The target was a bacterial protein containing a methylated-DNA-[protein]-cysteine S-methyltransferase DNA binding domain: MAKRGNRLHGDVAELSAFQLVYRLVRQIPPGRVLTYGQISARLGHLLSPAAVGWALHVCPADVPWHRVVNAQGRCSTERLPDFPPGLQRRLLEAEGVVFDPQGRLDLAYYAWDGGAGASFDDGKERQGP

The starting design was an 80-residue helical minibinder: DEEEDDFLNEEAYRLFKRIKRLVKILVRLAKKLKNKEAIKEIAELFKRVERNGDDKEIFKEVIEKLEKLKKELEEEEEAR

Modelled complex:
Amino acid sequence: MAKRGNRLHGDVAELSAFQLVYRLVRQIPPGRVLTYGQISARLGHLLSPAAVGWALHVCPADVPWHRVVNAQGRCSTERLPDFPPGLQRRLLEAEGVVFDPQGRLDLAYYAWDGGAGASFDDGKERQGP
Amino acid sequence: DEEEDDFLNEEAYRLFKRIKRLVKILVRLAKKLKNKEAIKEIAELFKRVERNGDDKEIFKEVIEKLEKLKKELEEEEEAR
Repeated sequence: MAKRGNRLHGDVAELSAFQLVYRLVRQIPPGRVLTYGQISARLGHLLSPAAVGWALHVCPADVPWHRVVNAQGRCSTERLPDFPPGLQRRLLEAEGVVFDPQGRLDLAYYAWDGGAGASFDDGKERQGP
Repeated sequence: DEEEDDFLNEEAYRLFKRIKRLVKILVRLAKKLKNKEAIKEIAELFKRVERNGDDKEIFKEVIEKLEKLKKELEEEEEAR
């Protein structure tokens, strides 16, 4: 069954940096995360961190948006009116991520270091937490 | 930088949703009219959103320009 298929008919979508966000986020392994600022930086600051957030708000269903958190290690979707409360956290917990009582994950432990420097993602990151 | 929570406020969310809806309408209309210049203008306005994703004044300015372009394209459609 086909999805909506032609939201922006390709022209604006192909010129939009949102597709670059989706390609990067699809690479994040289960149980690992990136922050909005880390994504922005990896994409050469073509988008601000806030714009990365907007891209993920409207992303295709196959993009693991739940693996993107803010710089404090918190799930930012808890404040959005059209997201179920706690959904992002539950998805991350199902992948083995642990949150502290303040709702923060340990970025030093869970941050994905792959995707920088080409073939980095094949050998080391699959053994993440 | 006070990055993450600022883009989650309700006003910015409404402005962004309005921009998204306008872009969808305008790209469809510009393609119907085969107006490549309009498609380029829409893309340039959207790049401002991409670069300034937490700036509500830029969102409002982009909305104004998209609304003006919409009116121009509707007039072009009626003239055909």

The site centred on target W54, which was contacted by binder F7, A12, F16 and F59. Binder helices 1 and 2 also reached target Y36, H57 and R79, while binder E50, in helix 3, hydrogen-bonded to target S16, A17 and S48. All structures and outcomes here were computed from models of the interface, not measured. Each round altered the template, meaning the best design so far, and changes always refer to binder residues.

## Round 1: Y13E/K31R/R51K

In helix 2, Y13 hydrogen-bonded to target H57 and D82, and K31 formed a salt bridge with target D11. In helix 3, R51 grazed target L46 and S48. Changing all three left predicted binding about the same, and the template was kept. E13 retained the bond to target H57 and gained contact with W54, perhaps offsetting the like charge it brought near D82.

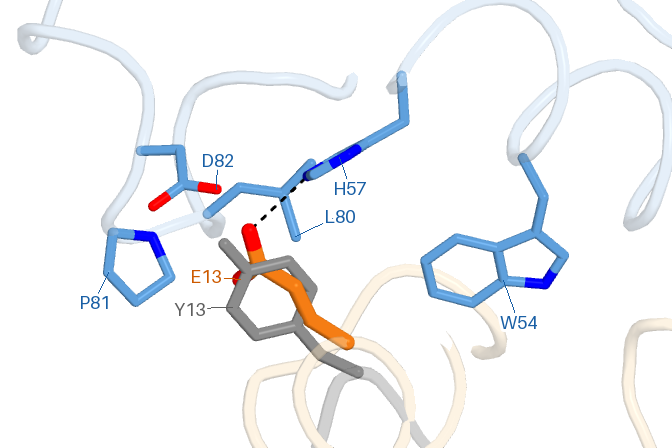
Y13E, with the old side chain in gray, the new one in orange, and target W54, H57 and D82 in blue. Each close-up shows one of several predicted models, with close polar atoms joined by dashes; the text follows the consensus of the predictions, so the two can differ.

## Round 2: A12Y/K31T/R51T

Tyrosine replaced A12, which lay against target W54, while threonines replaced the salt-bridging K31 and the peripheral R51. The calculation disfavored this combination, and it was dropped. Y12 still touched target W54, but T31 had no stable partner and binder Y13 lost its bond to target H57. Either the lost polar contacts or the bulk at position 12 could have been responsible.

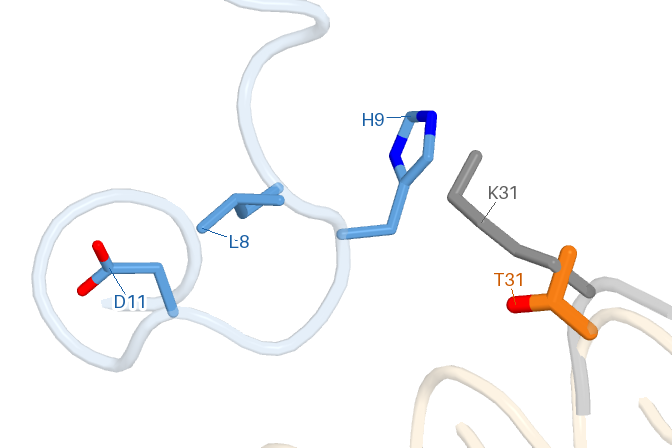
K31T, with target L8, H9 and D11.

## Round 3: Y13E/A43R

Y13, the partner of target H57 and D82, again became glutamate, and arginine replaced A43, which only just reached target L15 from helix 3. The modelled interface improved, and this design became the template. R43 rested against target L15, probably through the hydrocarbon stem that lets arginine cover nonpolar surface. E13 behaved as in round 1, which suggested, without proving, that R43 supplied the gain.

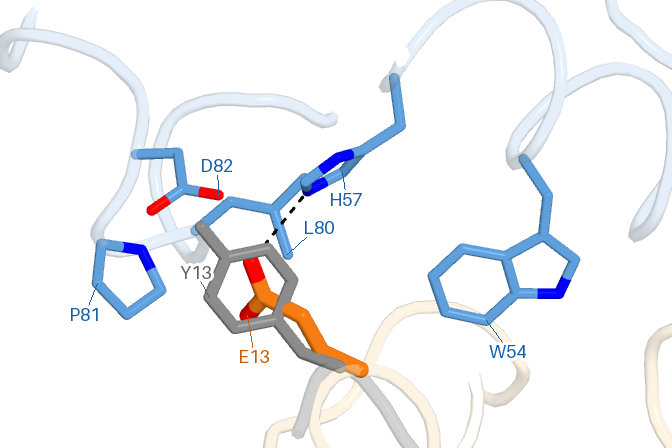
Y13E, with target W54, H57, P81 and D82.

## Round 4: E4D/F7M/L8S

In helix 1 of the new template, E4 brushed target N70 and Q72, and F7 lay on target P49 and A50. In the following loop, L8 touched target W54. The three changes were predicted to diminish binding greatly and were discarded. The binder shifted, with M7 now against target Y36, G53, H57 and L80, and S8 making almost no contact. Larger hydrophobic groups may have been needed to hold this end in place.

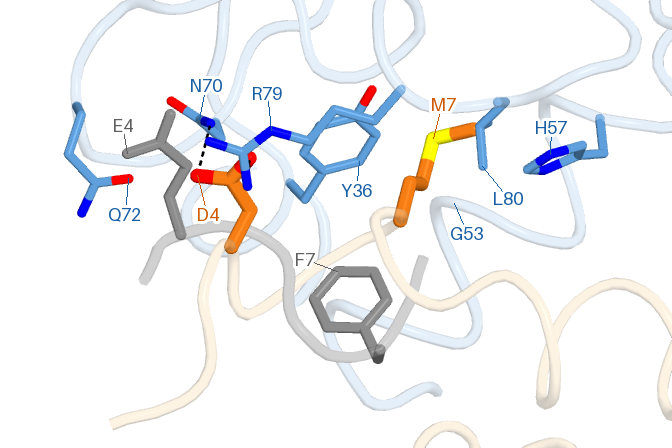
F7M and E4D near target Y36, H57 and N70, with the old binder laid onto the new pose.

## Round 5: F7M/E50Q/G53A

F7 contacted target P49 and A50, and E50 hydrogen-bonded to the backbones of target A17 and S48. Binder G53, in a loop, bonded through its backbone to target S48 and W54. This set was strongly disfavored by the calculation and was not kept. The binder could not be placed reliably, so no new contacts could be read. An added methyl at position 53 might have crowded the loop, but no single change could be blamed.

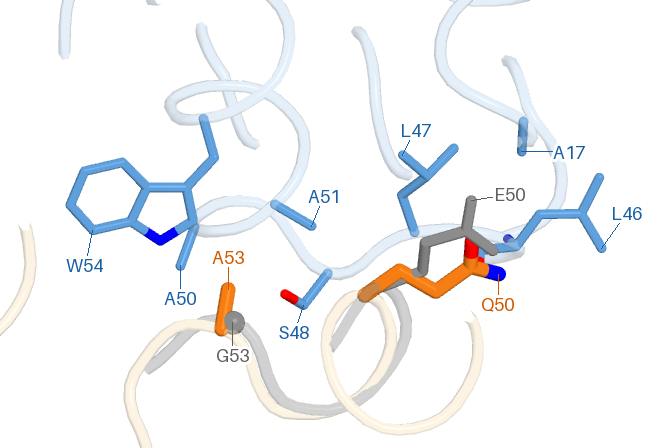
E50Q and G53A near target A17, S48 and W54, with the variant laid onto the earlier pose.

## Round 6: R43V

Valine replaced R43, which lay against target L15. This single change was expected to reduce affinity sharply, so arginine stayed. No dependable binding arrangement emerged. Hydrophobicity alone was apparently insufficient: valine lacks arginine's reach, and its branched side chain suits a helix less well than arginine or alanine does.

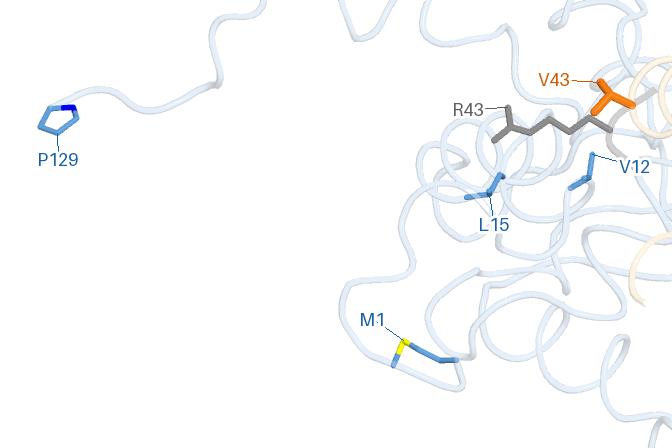
R43V, with target V12 and L15.

## Round 7: E50F

E50, which touched target L47 and bonded to the backbones of A17 and S48, became phenylalanine. The modelled interface deteriorated severely, and the template stood. The variant's position was uncertain, but a phenyl ring cannot replace a carboxylate as a hydrogen-bond partner for target A17, which offered a likely reason.

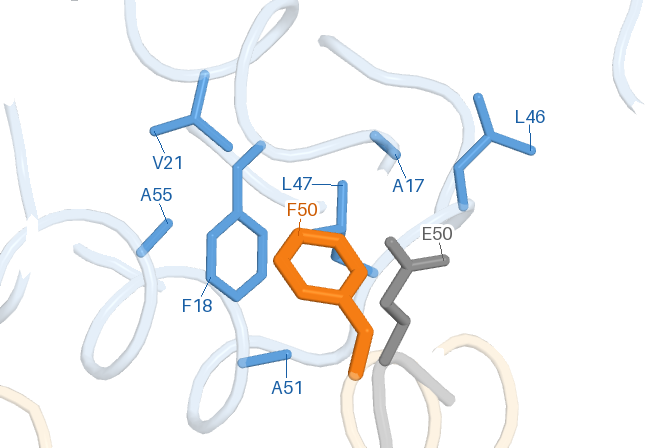
E50F near target A17, F18 and L47, with the variant laid onto the earlier pose.

## Round 8: L8W/F16H/K20L

Binder L8 touched target W54, F16 covered target F18, W54 and V58, and K20 leaned on target V58. Together the changes were predicted to boost binding, and all were carried forward. W8 spread across target Y36, A50, G53, W54, S76 and L80 and hydrogen-bonded to the A50 backbone. H16 no longer reached target V58, and L20 made only glancing contacts. The broad indole ring was thus the likeliest source of the gain, although it was not tested alone.

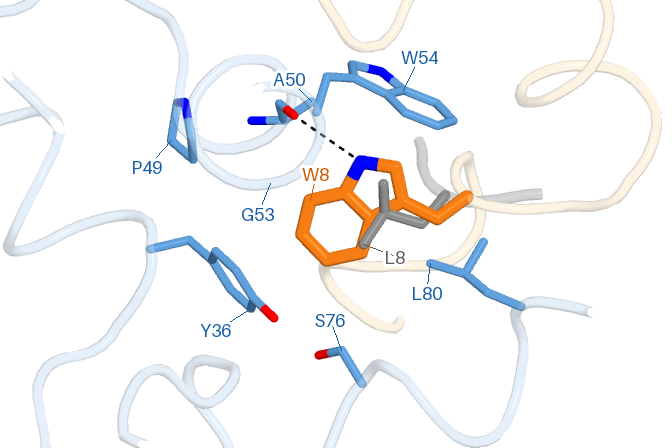
L8W, with target Y36, A50, W54 and L80.

## Round 9: W8E/H16F

Glutamate replaced W8 in the patch between target Y36 and W54, while H16, beside target F18 and W54, reverted to phenylalanine. The calculation showed no clear preference, leaving the template unchanged. The binder shifted and E8 found no lasting partner, while F16 kept both aromatic neighbours. A loss at one position may have masked a gain at the other.

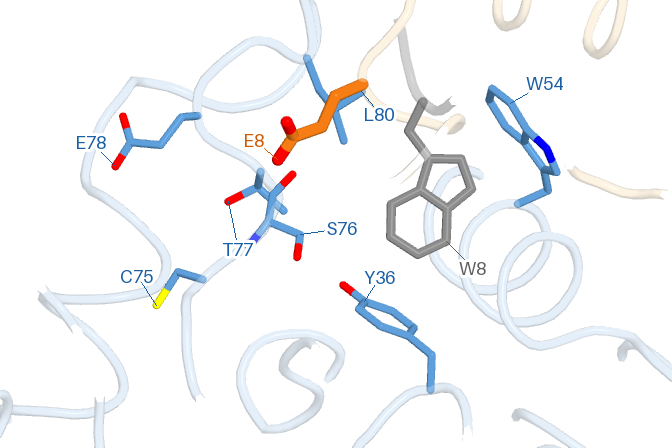
W8E, with target Y36, W54, S76 and L80.

## Round 10: D5V/E50G

D5 in helix 1 touched target S76 and formed a salt bridge with R79, while E50 nestled among target S16, A17 and L47. Replacing both was expected to reduce affinity greatly, and neither change was retained. The model gave no trustworthy placement. Two polar side chains had been removed and glycine tends to loosen helices, so several causes were plausible.

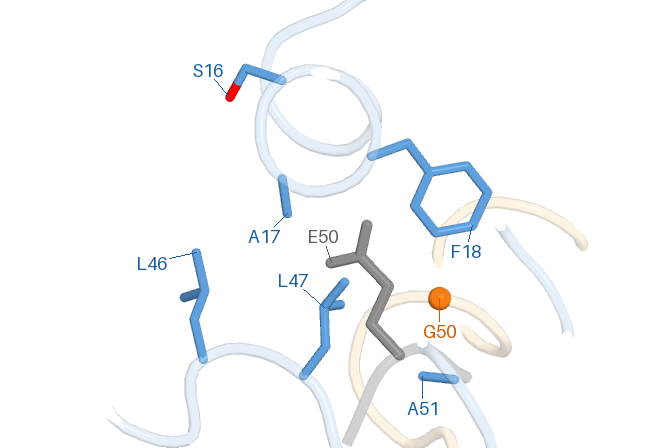
E50G, with target S16, A17 and L47.

## Round 11: E13Y

E13, which bonded to target H57 but sat near the negative charge of D82, returned to tyrosine. Predicted binding hardly moved, and glutamate remained. Y13 bonded to both target H57 and D82 and also reached L80, while contacts with target H9 and L47 were lost elsewhere. The position seemed to accept either residue, despite the better-looking local chemistry of tyrosine.

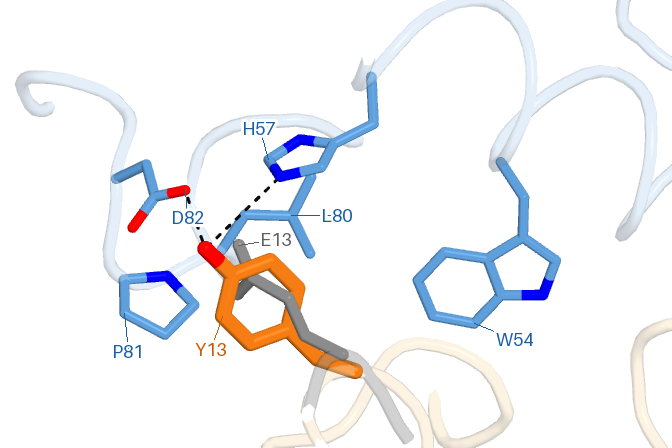
E13Y, with target H57, L80 and D82.

## Round 12: F7P/W8D/K31R

F7 touched target A50, W8 filled the patch beside target W54, and K31 paired with target D11 and E14. With these changes the modelled interface deteriorated badly, and the variant was set aside. The binder sat in a different orientation, with P7 and D8 disengaged and R31 paired with target D82. Losing both aromatic rings, and placing proline in helix 1, probably undermined the earlier arrangement.

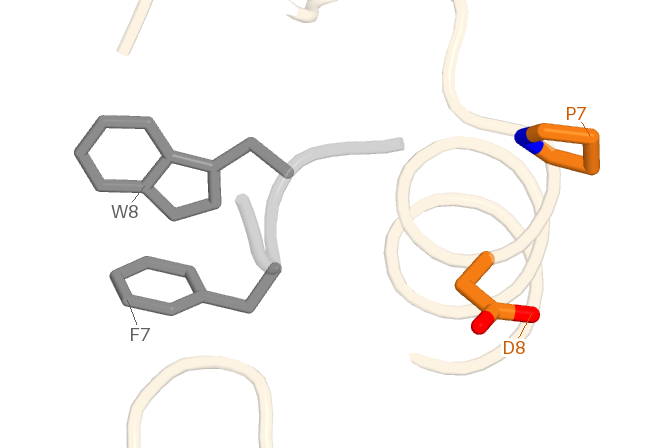
W8D and F7P, with the old binder laid onto the new pose and no target residue near enough to draw.

## Round 13: E50L

Leucine replaced E50, the neighbour of target S16 and L47 and hydrogen-bond partner of A17. The calculation strongly disfavored it, so glutamate was retained. L50 preserved contact with target L47 and the backbone bonds to S48, but lost S16 and the bond to A17. Since leucine is close to glutamate in size, the missing polar tip was the probable cause.

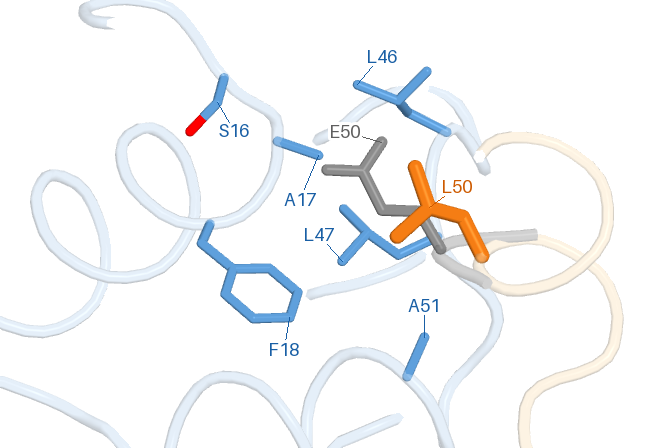
E50L, with target S16, A17 and L47.

## Round 14: H16F

H16, against target F18 and W54, became phenylalanine, this time with W8 in place. The change was expected to enhance affinity and entered the template. F16 also reached target V58, and its nonpolar ring presumably suited this hydrophobic patch better than histidine did. This design differed from the round 9 variant only at position 8, indicating that W8E had cancelled the benefit there.

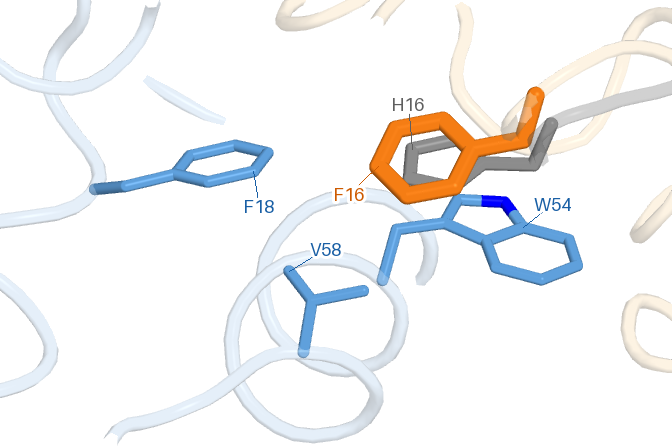
H16F, with target F18, W54 and V58.

## Round 15: R51G/F59D

R51 skimmed target L46 and S48, whereas F59 in helix 4 pressed against target W54. The pair of changes was predicted to diminish binding severely and was rejected. No reliable complex was obtained. A charge beside the target's indole ring was a plausible cause, although glycine could also have destabilized helix 3.

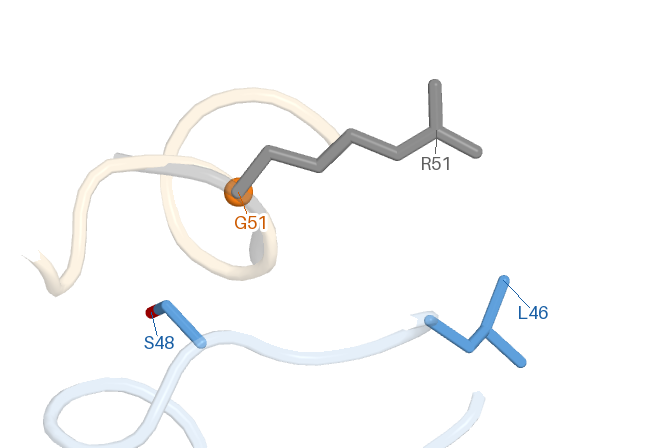
R51G, with target L46 and S48.

## Round 16: W8Y/A12W/V27T

W8 spanned target Y36, G53, W54, S76 and L80, while in helix 2, A12 met target W54 and V27 met target L15. The modelled interface deteriorated, and the template was kept. Y8 no longer reached target Y36 or S76, W12 gained no new partner, and T27 lost target L15. Reduced nonpolar coverage was a likely explanation. As in round 2, a large ring at position 12 accompanied a loss, but its own effect was not isolated.

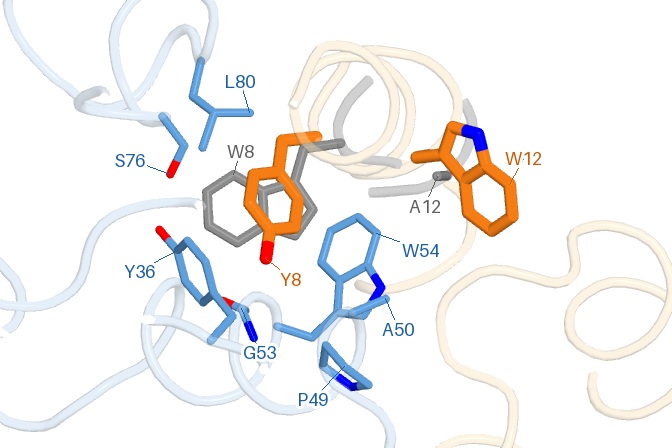
W8Y and A12W, with target Y36, W54 and L80.

## Round 17: E50F/R51E/F59M

E50 bonded to target A17 and S48, R51 lay at the rim near target L46, and F59 contacted target W54. The calculation heavily disfavored the combination, which went no further. F50 touched target E14 and F18 and kept the backbone bonds to S48, but lacked the bond to A17. M59 scarcely reached target W54. Both losses could have contributed, and the first echoed round 13.

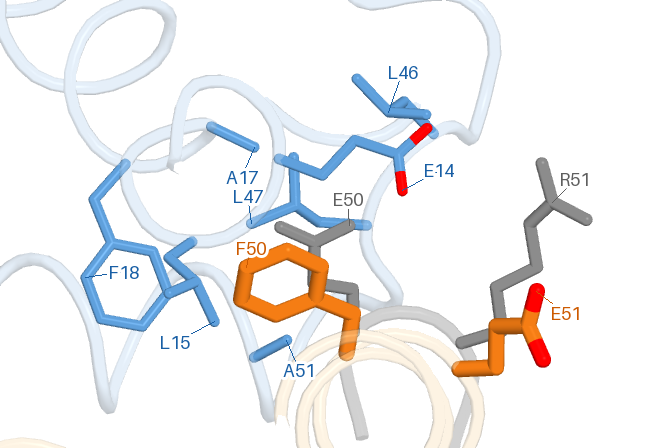
E50F and R51E, with target E14, A17 and F18.

## Round 18: E50Q/R51E

Glutamine replaced E50 beside target S16, A17 and L47, and the charge of R51, near target L46 and S48, was reversed. Expected affinity was essentially unchanged, and the template stood. Q50 reproduced the contacts of glutamate, including the bond to target A17, while E51 stayed peripheral. Position 50 therefore seemed to need a hydrogen-bond acceptor more than a charge. In hindsight, F7M or G53A was the likelier problem in round 5, although that template differed.

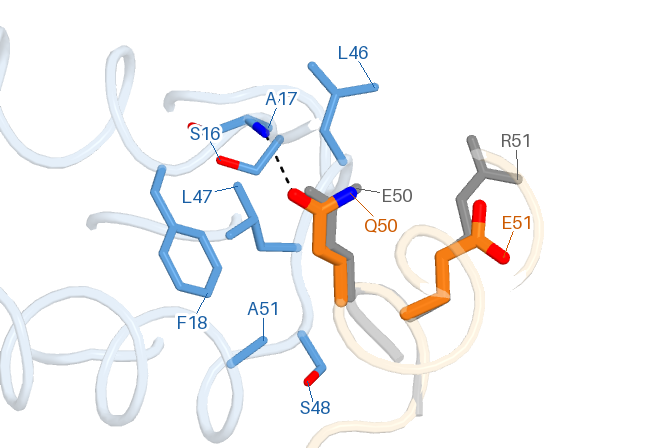
E50Q and R51E, with target S16, A17, L47 and S48.

## The resulting design

The best design was the one from round 14: DEEEDDFWNEEAERLFKRILRLVKILVRLAKKLKNKEAIKEIRELFKRVERNGDDKEIFKEVIEKLEKLKKELEEEEEAR

It carried L8W/Y13E/K20L/A43R, position 16 having returned to phenylalanine. The calculation favored it by a wide margin over the start, and its interface was predicted with confidence.

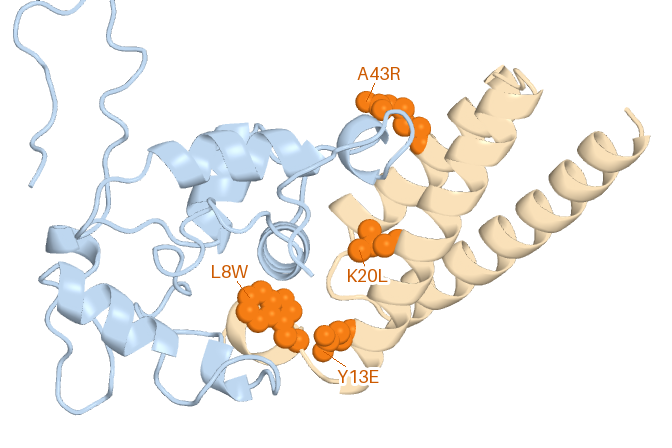
The whole complex, with the target in pale blue, the binder in pale orange and the side chains that differ from the start as orange spheres.

The predictions favored a binder that surrounded target W54 with aromatic side chains. The clearest preferences were tryptophan at binder position 8, extending toward target Y36 and L80, and phenylalanine at 16, covering target F18 and V58. Binder F7, A12, G53 and F59 also appeared worth keeping, though they were changed only in combinations. In helix 3, the models favored glutamate or glutamine at 50, bonded to the backbone of target A17, and arginine at 43, which in the final design both lay against target L15 and bonded to its backbone. Binder L20, V23, V27 and F46 added nonpolar contacts around target V12 and L15.

Position 13 tolerated glutamate or tyrosine, and position 51 appeared to accept either charge. The predictions argued against nonpolar residues at 50, valine at 43, histidine at 16 and small polar or acidic residues at 8, and, less certainly, against bulky rings at 12 or giving up the phenylalanines at 7 and 59.